# Mutating a minibinder against a Microvirga calcium-binding protein

The target, a calcium-binding protein from Microvirga or possibly one domain of it: MAMIVDTPRFTNSGTIYGDLQLGEGSNYLDTRKGFIFGKISALGGNDTVLGGTRSEAIDGGAGNDKLDGGQGSDKLTGGEGKDTLIGGLGKDSFVFKASAVAENADIIRDFSSKDDTFRISLEFFTNVGSKGKLGSDAFHQGTKAADAEDRIIYHKASGSLYYDPDGSGAEAQVKIATLSNKAAVALSDFIIF

The starting minibinder, 63 residues long: MRVLELVAESADGEERTFYVPVGRTLSVNEPDYAFRAAVDGESVTLNPLSPNDRPMRARFVDR

Folding the sequences together gives this model.
């Protein structure tokens, strides 16, 4: 870990070659004029991170975070809490790596099926399938699962993305994100890791 | 008085501590760490000037 900056507001205008860790309080990081080659970890608190022109890996941690990747192909992990995620320009990944509960449902503001990807952690979404591409039987567009094999449900009119651990079975689906731009979503947009 | 405490690690593993009062700028140009730090209120602007993969940490402290 190359840098720990526990200050309320931090602007990086140079190059950080390693990871950056913020404090546990609510932090504001602006690196739009700089470069960070490692992972950005905001930890606890309600944080804001403004990424620059490079591909960034940003982990909000706990709390209700706002993560803006900027330009480049960014990897955005909201973490625990209700986070607001903005991919920006480039091919971005929105990473689901927290418990599948409604309190962790994120707002994704600018998803583009052409450019962007959802990455779903098998550790937290244990019934979603096997690592790799989401199974063709596991994706359903509608308000709820249509059969026992559905796992990811997208309702375009509301922008609501759900995980259902048993499909049409007895377990209720859980909202995992709202796409506030109500973008089209295709099966090919999902990768399990 | 609240100041920014910056701690950088040199190539030999020793910690170096710098203090930057609010409203001031510190520039350091050493082989092991080069940076400029400006402090304005609770806001810190840090410009690492060279490749630096050694640990660095910053926080406000009272002096």
């Amino acid at each position: 870990m190359a840098m720990i900056v526990d200050t309320p507001r931090f602007t990086n205008s140079g190059t950080i070659y390693g990871d950056l860790q913020l404090g546990e309080g609510s932090n504001y990081l602006d690196t739009r004029k700089g470069f960070i080659f490692g992972k950005i970890s905001a930890l606890g608190g309600n944080d804001t991170v403004l990424g620059g022109t490079r591909s960034e890996a940003i982990d909000g941690g706990a709390g209700n975070d706002k993560l803006d990747g900027g330009q480049g192909s960014d990897k955005l992990t909201g973490g625990e809490g209700k986070d607001t995620l903005i991919g920006g320009l480039g091919k971005d990944s929105f990473v689901f790596k927290a418990s599948a509960v409604a309190e962790n449902a994120d707002i994704i503001r600018d998803f583009s099926s052409k450019d962007d990807t959802f990455r779903i952690s098998l550790e937290f979404f244990t019934n979603v399938g096997s690592k790799g591409k989401l199974g063709s039987d596991a994706f359903h567009q509608g308000t709820k699962a249509a059969d026992a094999e559905d796992r990811i449900i997208y309702h375009k009119a509301s922008g609501s993305l759900y995980y259902d651990p048993d499909g049409s079975g007895a377990e209720a689906q859980v909202k995992i994100a709202t796409l506030s731009n109500k973008a089209a979503v295709a099966l090919s947009d999902f990768i399990i890791f | 008085m609240r100041v920014l405490e910056l701690v950088a690690e040199s190539a030999d593993g020793e910690e170096r501590t710098f203090y930057v009062p609010v409203g001031r700028t510190l520039s350091v140009n050493e082989p092991d760490y080069a940076f400029r730090a400006a402090v304005d209120g609770e806001s810190v602007t840090l410009n690492p000037l060279s490749p630096n993969d050694r640990p660095m940490r910053a926080r406000f402290v009272d002096r």

The site lay near the target's N-terminus, in the strands and loops from Ala2 to Tyr17. Binder strand 5 formed backbone hydrogen bonds with target Arg9, Thr11 and Ser13, while strand 6 did so with target Ile4 and Asp6. All structures and binding effects described here were computed, not measured.

Each mutant was compared with the parent sequence, meaning the best design up to that point. Mutations were always in the binder.

## 1. Leu46 to Ala and Arg57 to Phe

This pair was predicted to impair binding. In the parent, Leu46 on strand 5 lay against target Met3 and Phe10, and Arg57 on strand 6 against target Ile4. The mutant could not be placed reliably. Alanine may have left a hydrophobic gap, although Phe57 could also have been responsible.

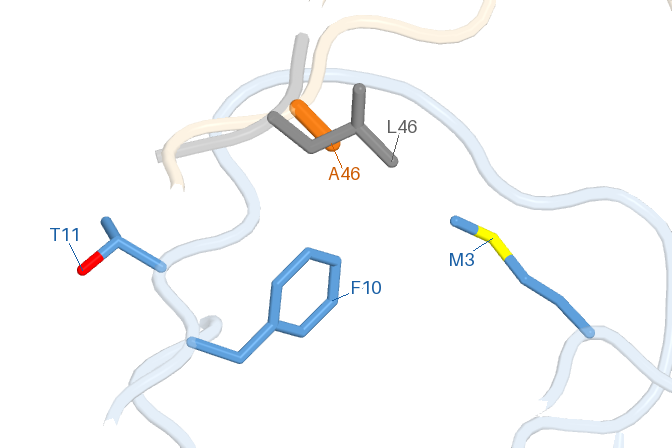
Leu46 to Ala beside target Met3, Phe10 and Thr11, with the old side chain gray, the new one orange and target residues blue. Only one of the repeated predictions is pictured each time, with dashes for its possible hydrogen bonds; the text counts only contacts that most of the models share.

## 2. Ser43 to Thr and Asn47 to Arg

Affinity was expected to stay about the same. Both positions were on strand 5. Threonine rested on target Arg9 as serine had, and arginine, like asparagine, only grazed target Ser13 and Gly14, consistent with the neutral result.

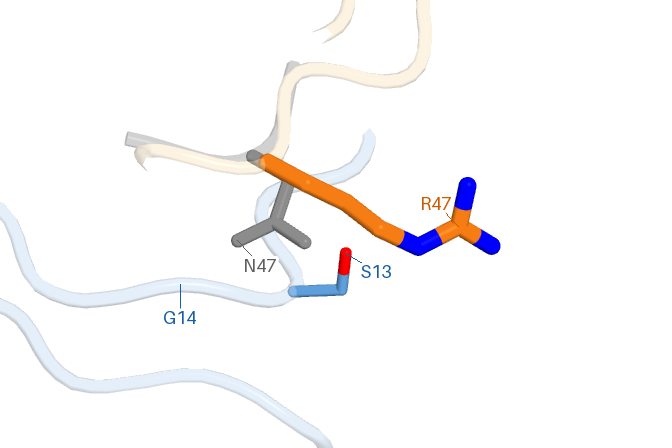
Asn47 to Arg near target Ser13 and Gly14.

## 3. Glu42 to Arg and Pro51 to Ala

The predicted effect was negative. These loop residues had touched opposite ends of the site, Glu42 at target Pro8 and Pro51 at target Tyr17. Reversing a charge near target Arg9 could have been unfavorable, but without a dependable model of the complex the cause remained open.

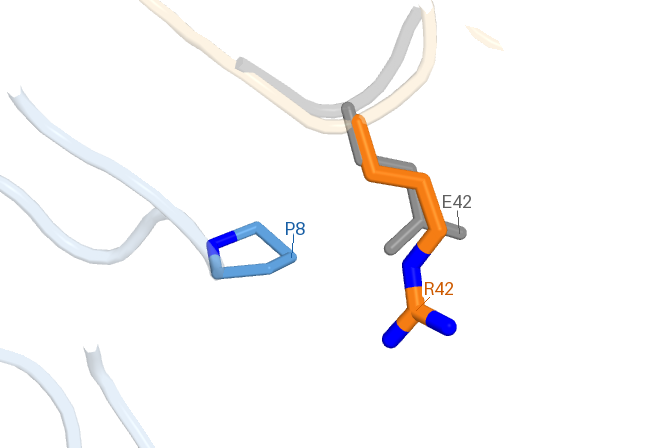
Glu42 to Arg near target Pro8.

## 4. Glu42 to Ile and Leu46 to Met

Together these were expected to reduce affinity, and no trustworthy binding arrangement emerged. Isoleucine removed the charge beside target Pro8, while methionine put a more flexible chain where leucine had met target Met3 and Phe10. Either might have mattered.

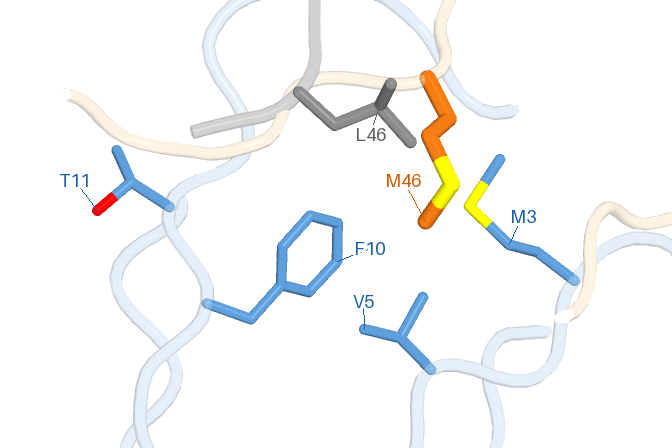
Leu46 to Met, laid onto the parent's pose, with target Met3, Val5, Phe10 and Thr11.

## 5. Ala58 to Gly

This single mutation was predicted to impair binding. Ala58, on strand 6, had made backbone hydrogen bonds with target Ile4 and Asp6; the mutant's position was uncertain. Glycine can form the same bonds, but its flexibility probably made the strand harder to hold in shape.

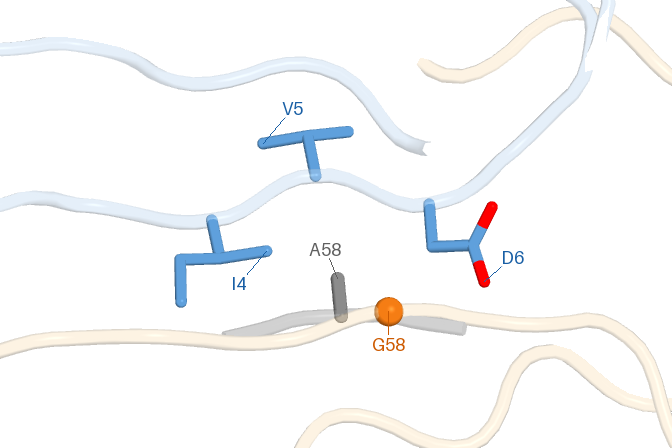
Ala58 to Gly opposite target Ile4, Val5 and Asp6.

## 6. Met56 to Phe and Phe60 to Ser

The pair had a negative predicted effect. On strand 6, Met56 had packed against target Met3 and bonded through its backbone to target Ile4, while Phe60 covered target Thr7 and Pro8. No convincing complex was obtained. A rigid ring might have fitted poorly at 56, and serine offered little to replace the aromatic surface at 60.

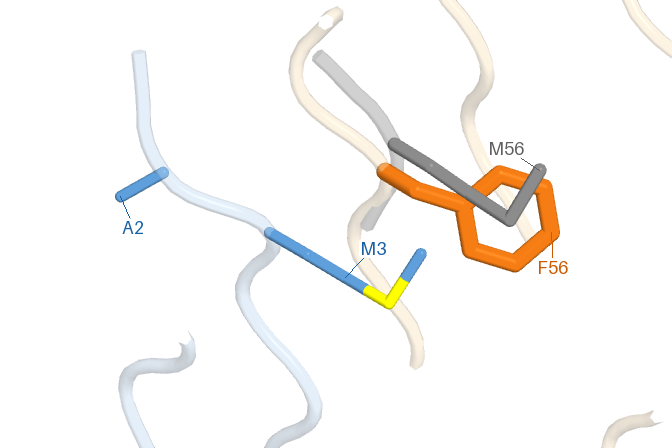
Met56 to Phe beside target Ala2 and Met3.

## 7. Pro48 to Val

Binding was predicted to be essentially unchanged. Pro48, on strand 5, had rested against target Gly14 and Thr15. Valine only brushed these and target Met3. It supplied the backbone NH that proline lacks, but made no hydrogen bond to the target in this model.

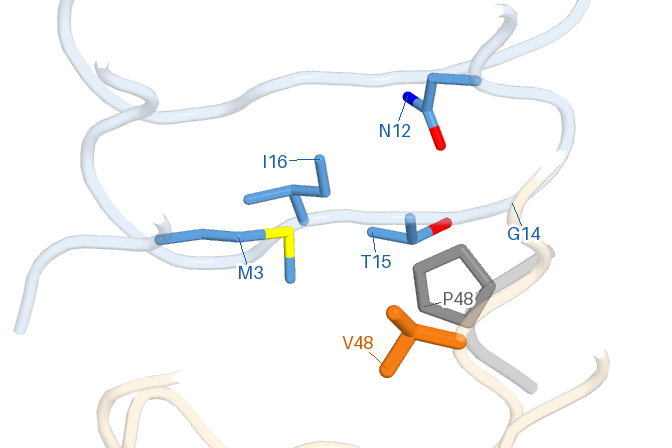
Pro48 to Val with target Met3, Asn12, Gly14, Thr15 and Ile16.

## 8. Leu4 to Tyr and Met56 to Phe

This mutant was expected to reduce affinity. Binder Leu4, on strand 1, had scarcely reached target Thr7, whereas Met56 lay directly on target Met3. The complex could not be modelled with confidence. Sharing Phe56 with mutant 6 made that ring a suspect, though it was never tested alone.

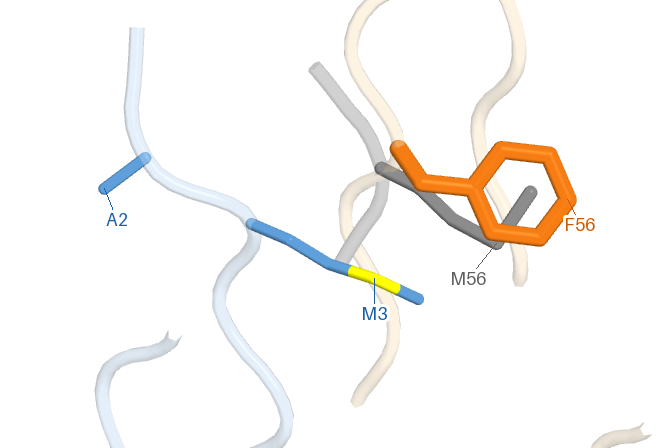
Met56 to Phe next to target Ala2 and Met3.

## 9. Pro51 to Ala and Arg59 to Ala

The predicted effect was neutral. Ala51 kept the contact with target Tyr17. On strand 6, Ala59 settled against target Asp6, which arginine had only skimmed, while binder Leu46 lost its backbone bond to target Ser13. Tolerance of Ala51 here suggested that Arg42 had been the greater problem in mutant 3.

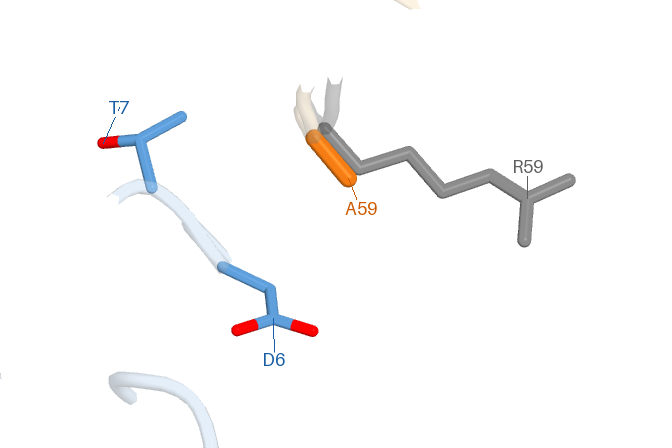
Arg59 to Ala near target Asp6 and Thr7.

## 10. Asn47 to Ser and Met56 to Lys

These mutations were predicted to improve binding greatly, and the mutant became the parent sequence. Ser47 stayed in marginal contact with target Ser13 and Gly14. Lys56 kept the backbone bond to target Ile4 but lay against target Met1 instead of Met3; like methionine, and unlike phenylalanine, lysine has a flexible, unbranched chain.

Binder Pro55 now met target Met3, and binder Glu42 gained a backbone bond to target Arg9. Binder Leu46, Pro48 and Arg57 lost their packing on target Met3, Thr15 and Ile4, respectively. The interface seemed to have resettled, and neither mutation could be credited alone.

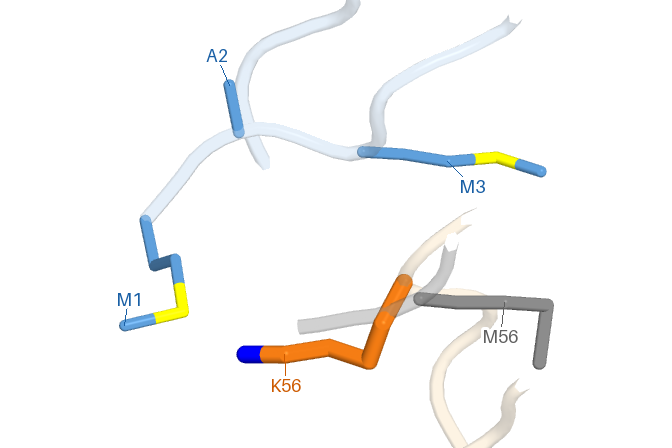
Met56 to Lys with target Met1, Ala2 and Met3.

## 11. Leu46 to Val and Arg54 to Met

The predicted effect was strongly negative. Val46 retained the contact with target Phe10 and the backbone bonds to target Thr11 and Ser13, adding another bond to Ser13. On strand 6, Arg54 had lain against target Tyr17; methionine met target Gly14 instead. Binder Asn52 took up packing and hydrogen bonding with that tyrosine, and binder Arg59 packed on target Asp6. A shorter side chain at 46 or the loss of the arginine may have been costly, but the contacts did not explain so large a drop.

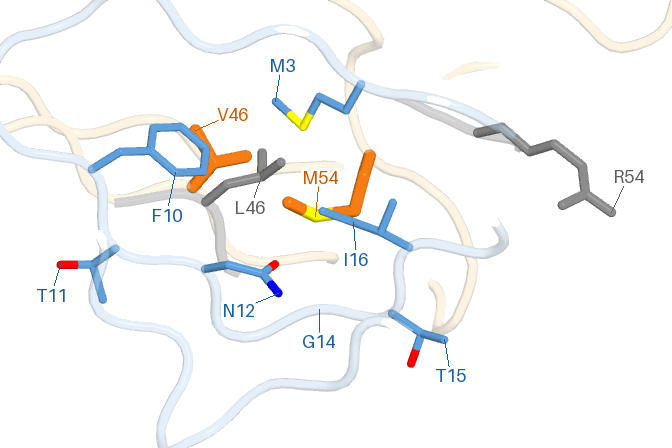
Leu46 to Val and Arg54 to Met with target Met3, Phe10, Thr11, Asn12, Gly14, Thr15 and Ile16.

## 12. Leu4 to Asn and Glu42 to Asp

Affinity was expected to fall sharply, and the binder had no reliable placement. Aspartate kept the charge but shortened a residue that had touched target Pro8 and bonded to the backbone of target Arg9, so charge alone may not suffice at 42. Alternatively, replacing binder Leu4, which hardly touched the target, with a polar residue may have disturbed the binder's fold.

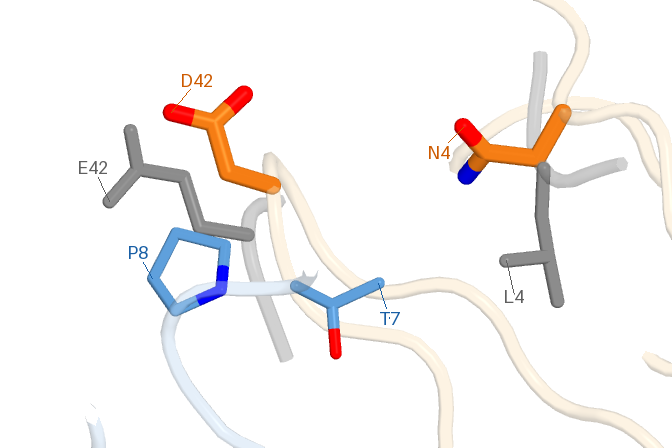
Glu42 to Asp and Leu4 to Asn, laid onto the parent's pose, near target Thr7 and Pro8.

## 13. Val44 to Ala and Ala58 to Tyr

This combination was predicted to impair binding severely. Both residues had paired with the target's backbone, and Val44 on strand 5 also packed against target Thr7 and Phe10. The mutant gave no credible complex. Alanine could have removed useful packing at 44, or tyrosine could have crowded the strand pairing at 58.

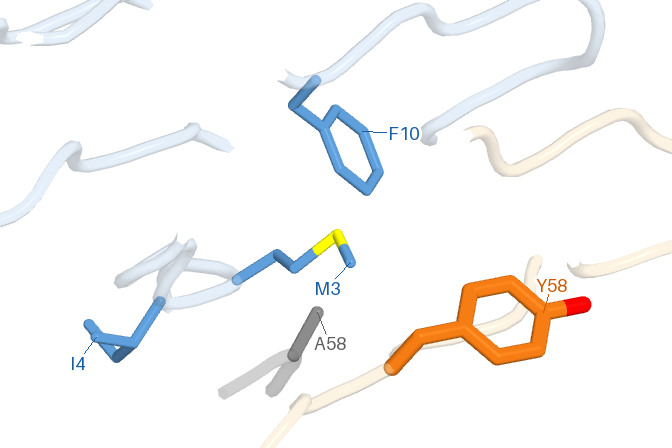
Ala58 to Tyr, laid onto the parent's pose, with target Met3, Ile4 and Phe10.

## 14. Ser43 to Thr

Alone, this mutation was expected to reduce affinity. Threonine pressed against target Arg9, which serine only grazed in this parent, so the contacts offered no clear explanation. The same mutation had been part of a neutral pair in the starting design.

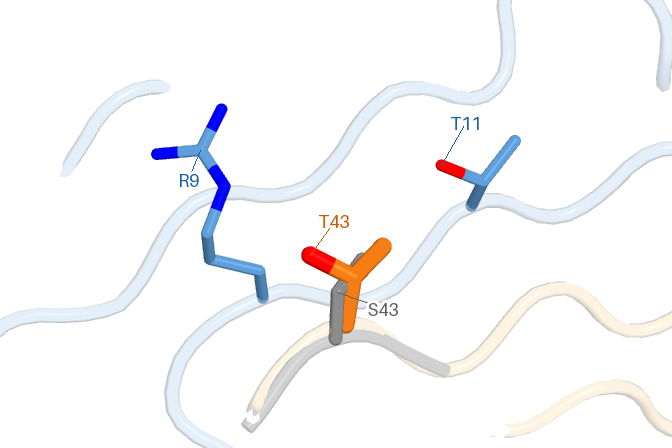
Ser43 to Thr beside target Arg9 and Thr11.

## 15. Pro48 to Val

This mutation was expected to enhance affinity greatly, and it was carried into the parent sequence. Proline had by now only a faint contact with target Gly14. Valine formed a backbone hydrogen bond with target Thr15, and binder Pro55 gained contact with target Ile16. Valine suits strands and has a free NH, which plausibly extended the pairing. Since it had been neutral in mutant 7, the benefit apparently depended on Ser47, Lys56 or both.

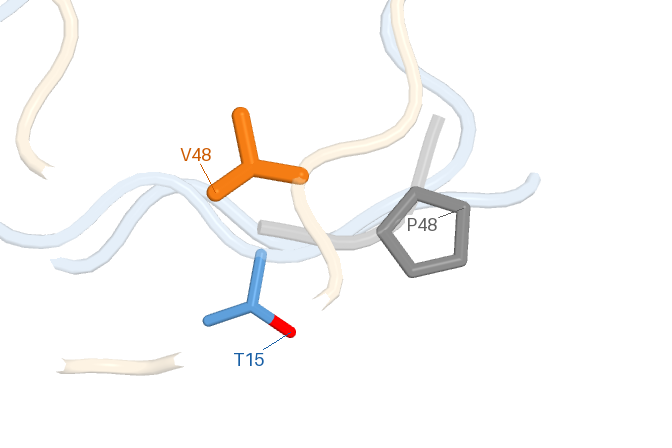
Pro48 to Val beside target Thr15, with the old binder laid onto the new pose.

## 16. Ala38 to Glu

No appreciable change in binding was predicted, and the parent sequence was retained. Position 38 lay on strand 4, where neither side chain made a lasting contact with the target.

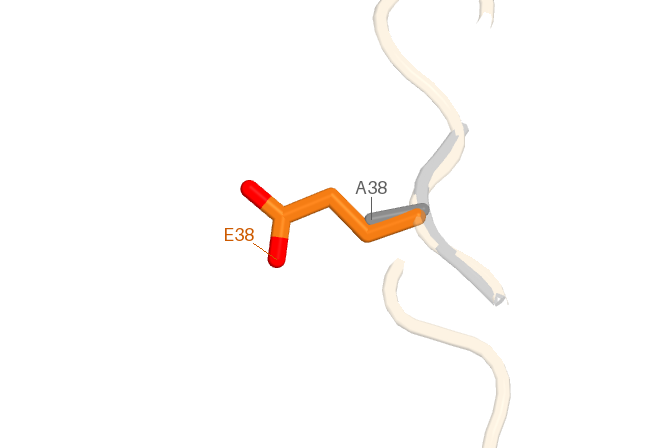
Ala38 to Glu, with no target residue close enough to be drawn.

## What the predictions favored

Mutant 15 was the best design overall, carrying Asn47 to Ser, Pro48 to Val and Met56 to Lys. Its interface was modelled with confidence, and it was predicted to bind far better than the starting design.

Its sequence: MRVLELVAESADGEERTFYVPVGRTLSVNEPDYAFRAAVDGESVTLSVLSPNDRPKRARFVDR

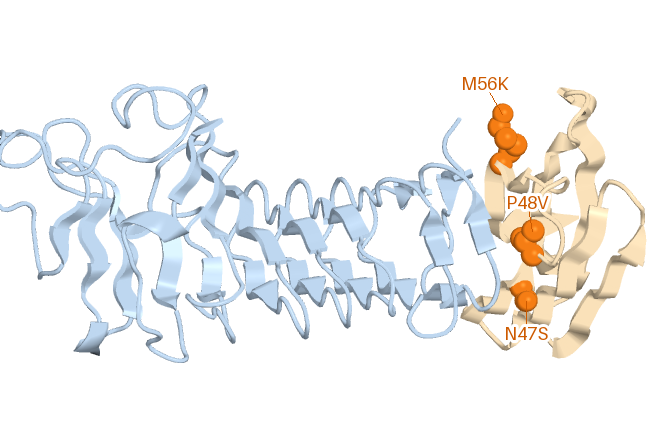
The final complex, with the target pale blue, the binder pale orange and the side chains that differ from the start as orange spheres.

The predictions favored a binder that paired two strands with the target's backbone: binder Val44, Leu46 and Val48 with target Arg9, Thr11, Ser13 and Thr15, and binder Lys56 and Ala58 with target Ile4 and Asp6.

Around those bonds, they favored hydrophobic Val44 and Leu46 against target Phe10, small Ala58, and flexible Lys56 together with Ser47. In that setting, valine was preferred to proline at 48. The best design also kept Glu42 and aromatic Phe60 at target Pro8, Pro55 against target Met3 and Ile16, and Pro51 and Arg54 at target Tyr17.

The clearest mutations to avoid were glycine at 58 and, once Ser47 and Lys56 were present, threonine at 43. Replacing binder Leu4, Glu42, Val44, Leu46, Arg54 or Phe60, or putting an aromatic ring at 56, 57 or 58, also went with weaker predicted binding, but those warnings came only from paired mutations and were less certain.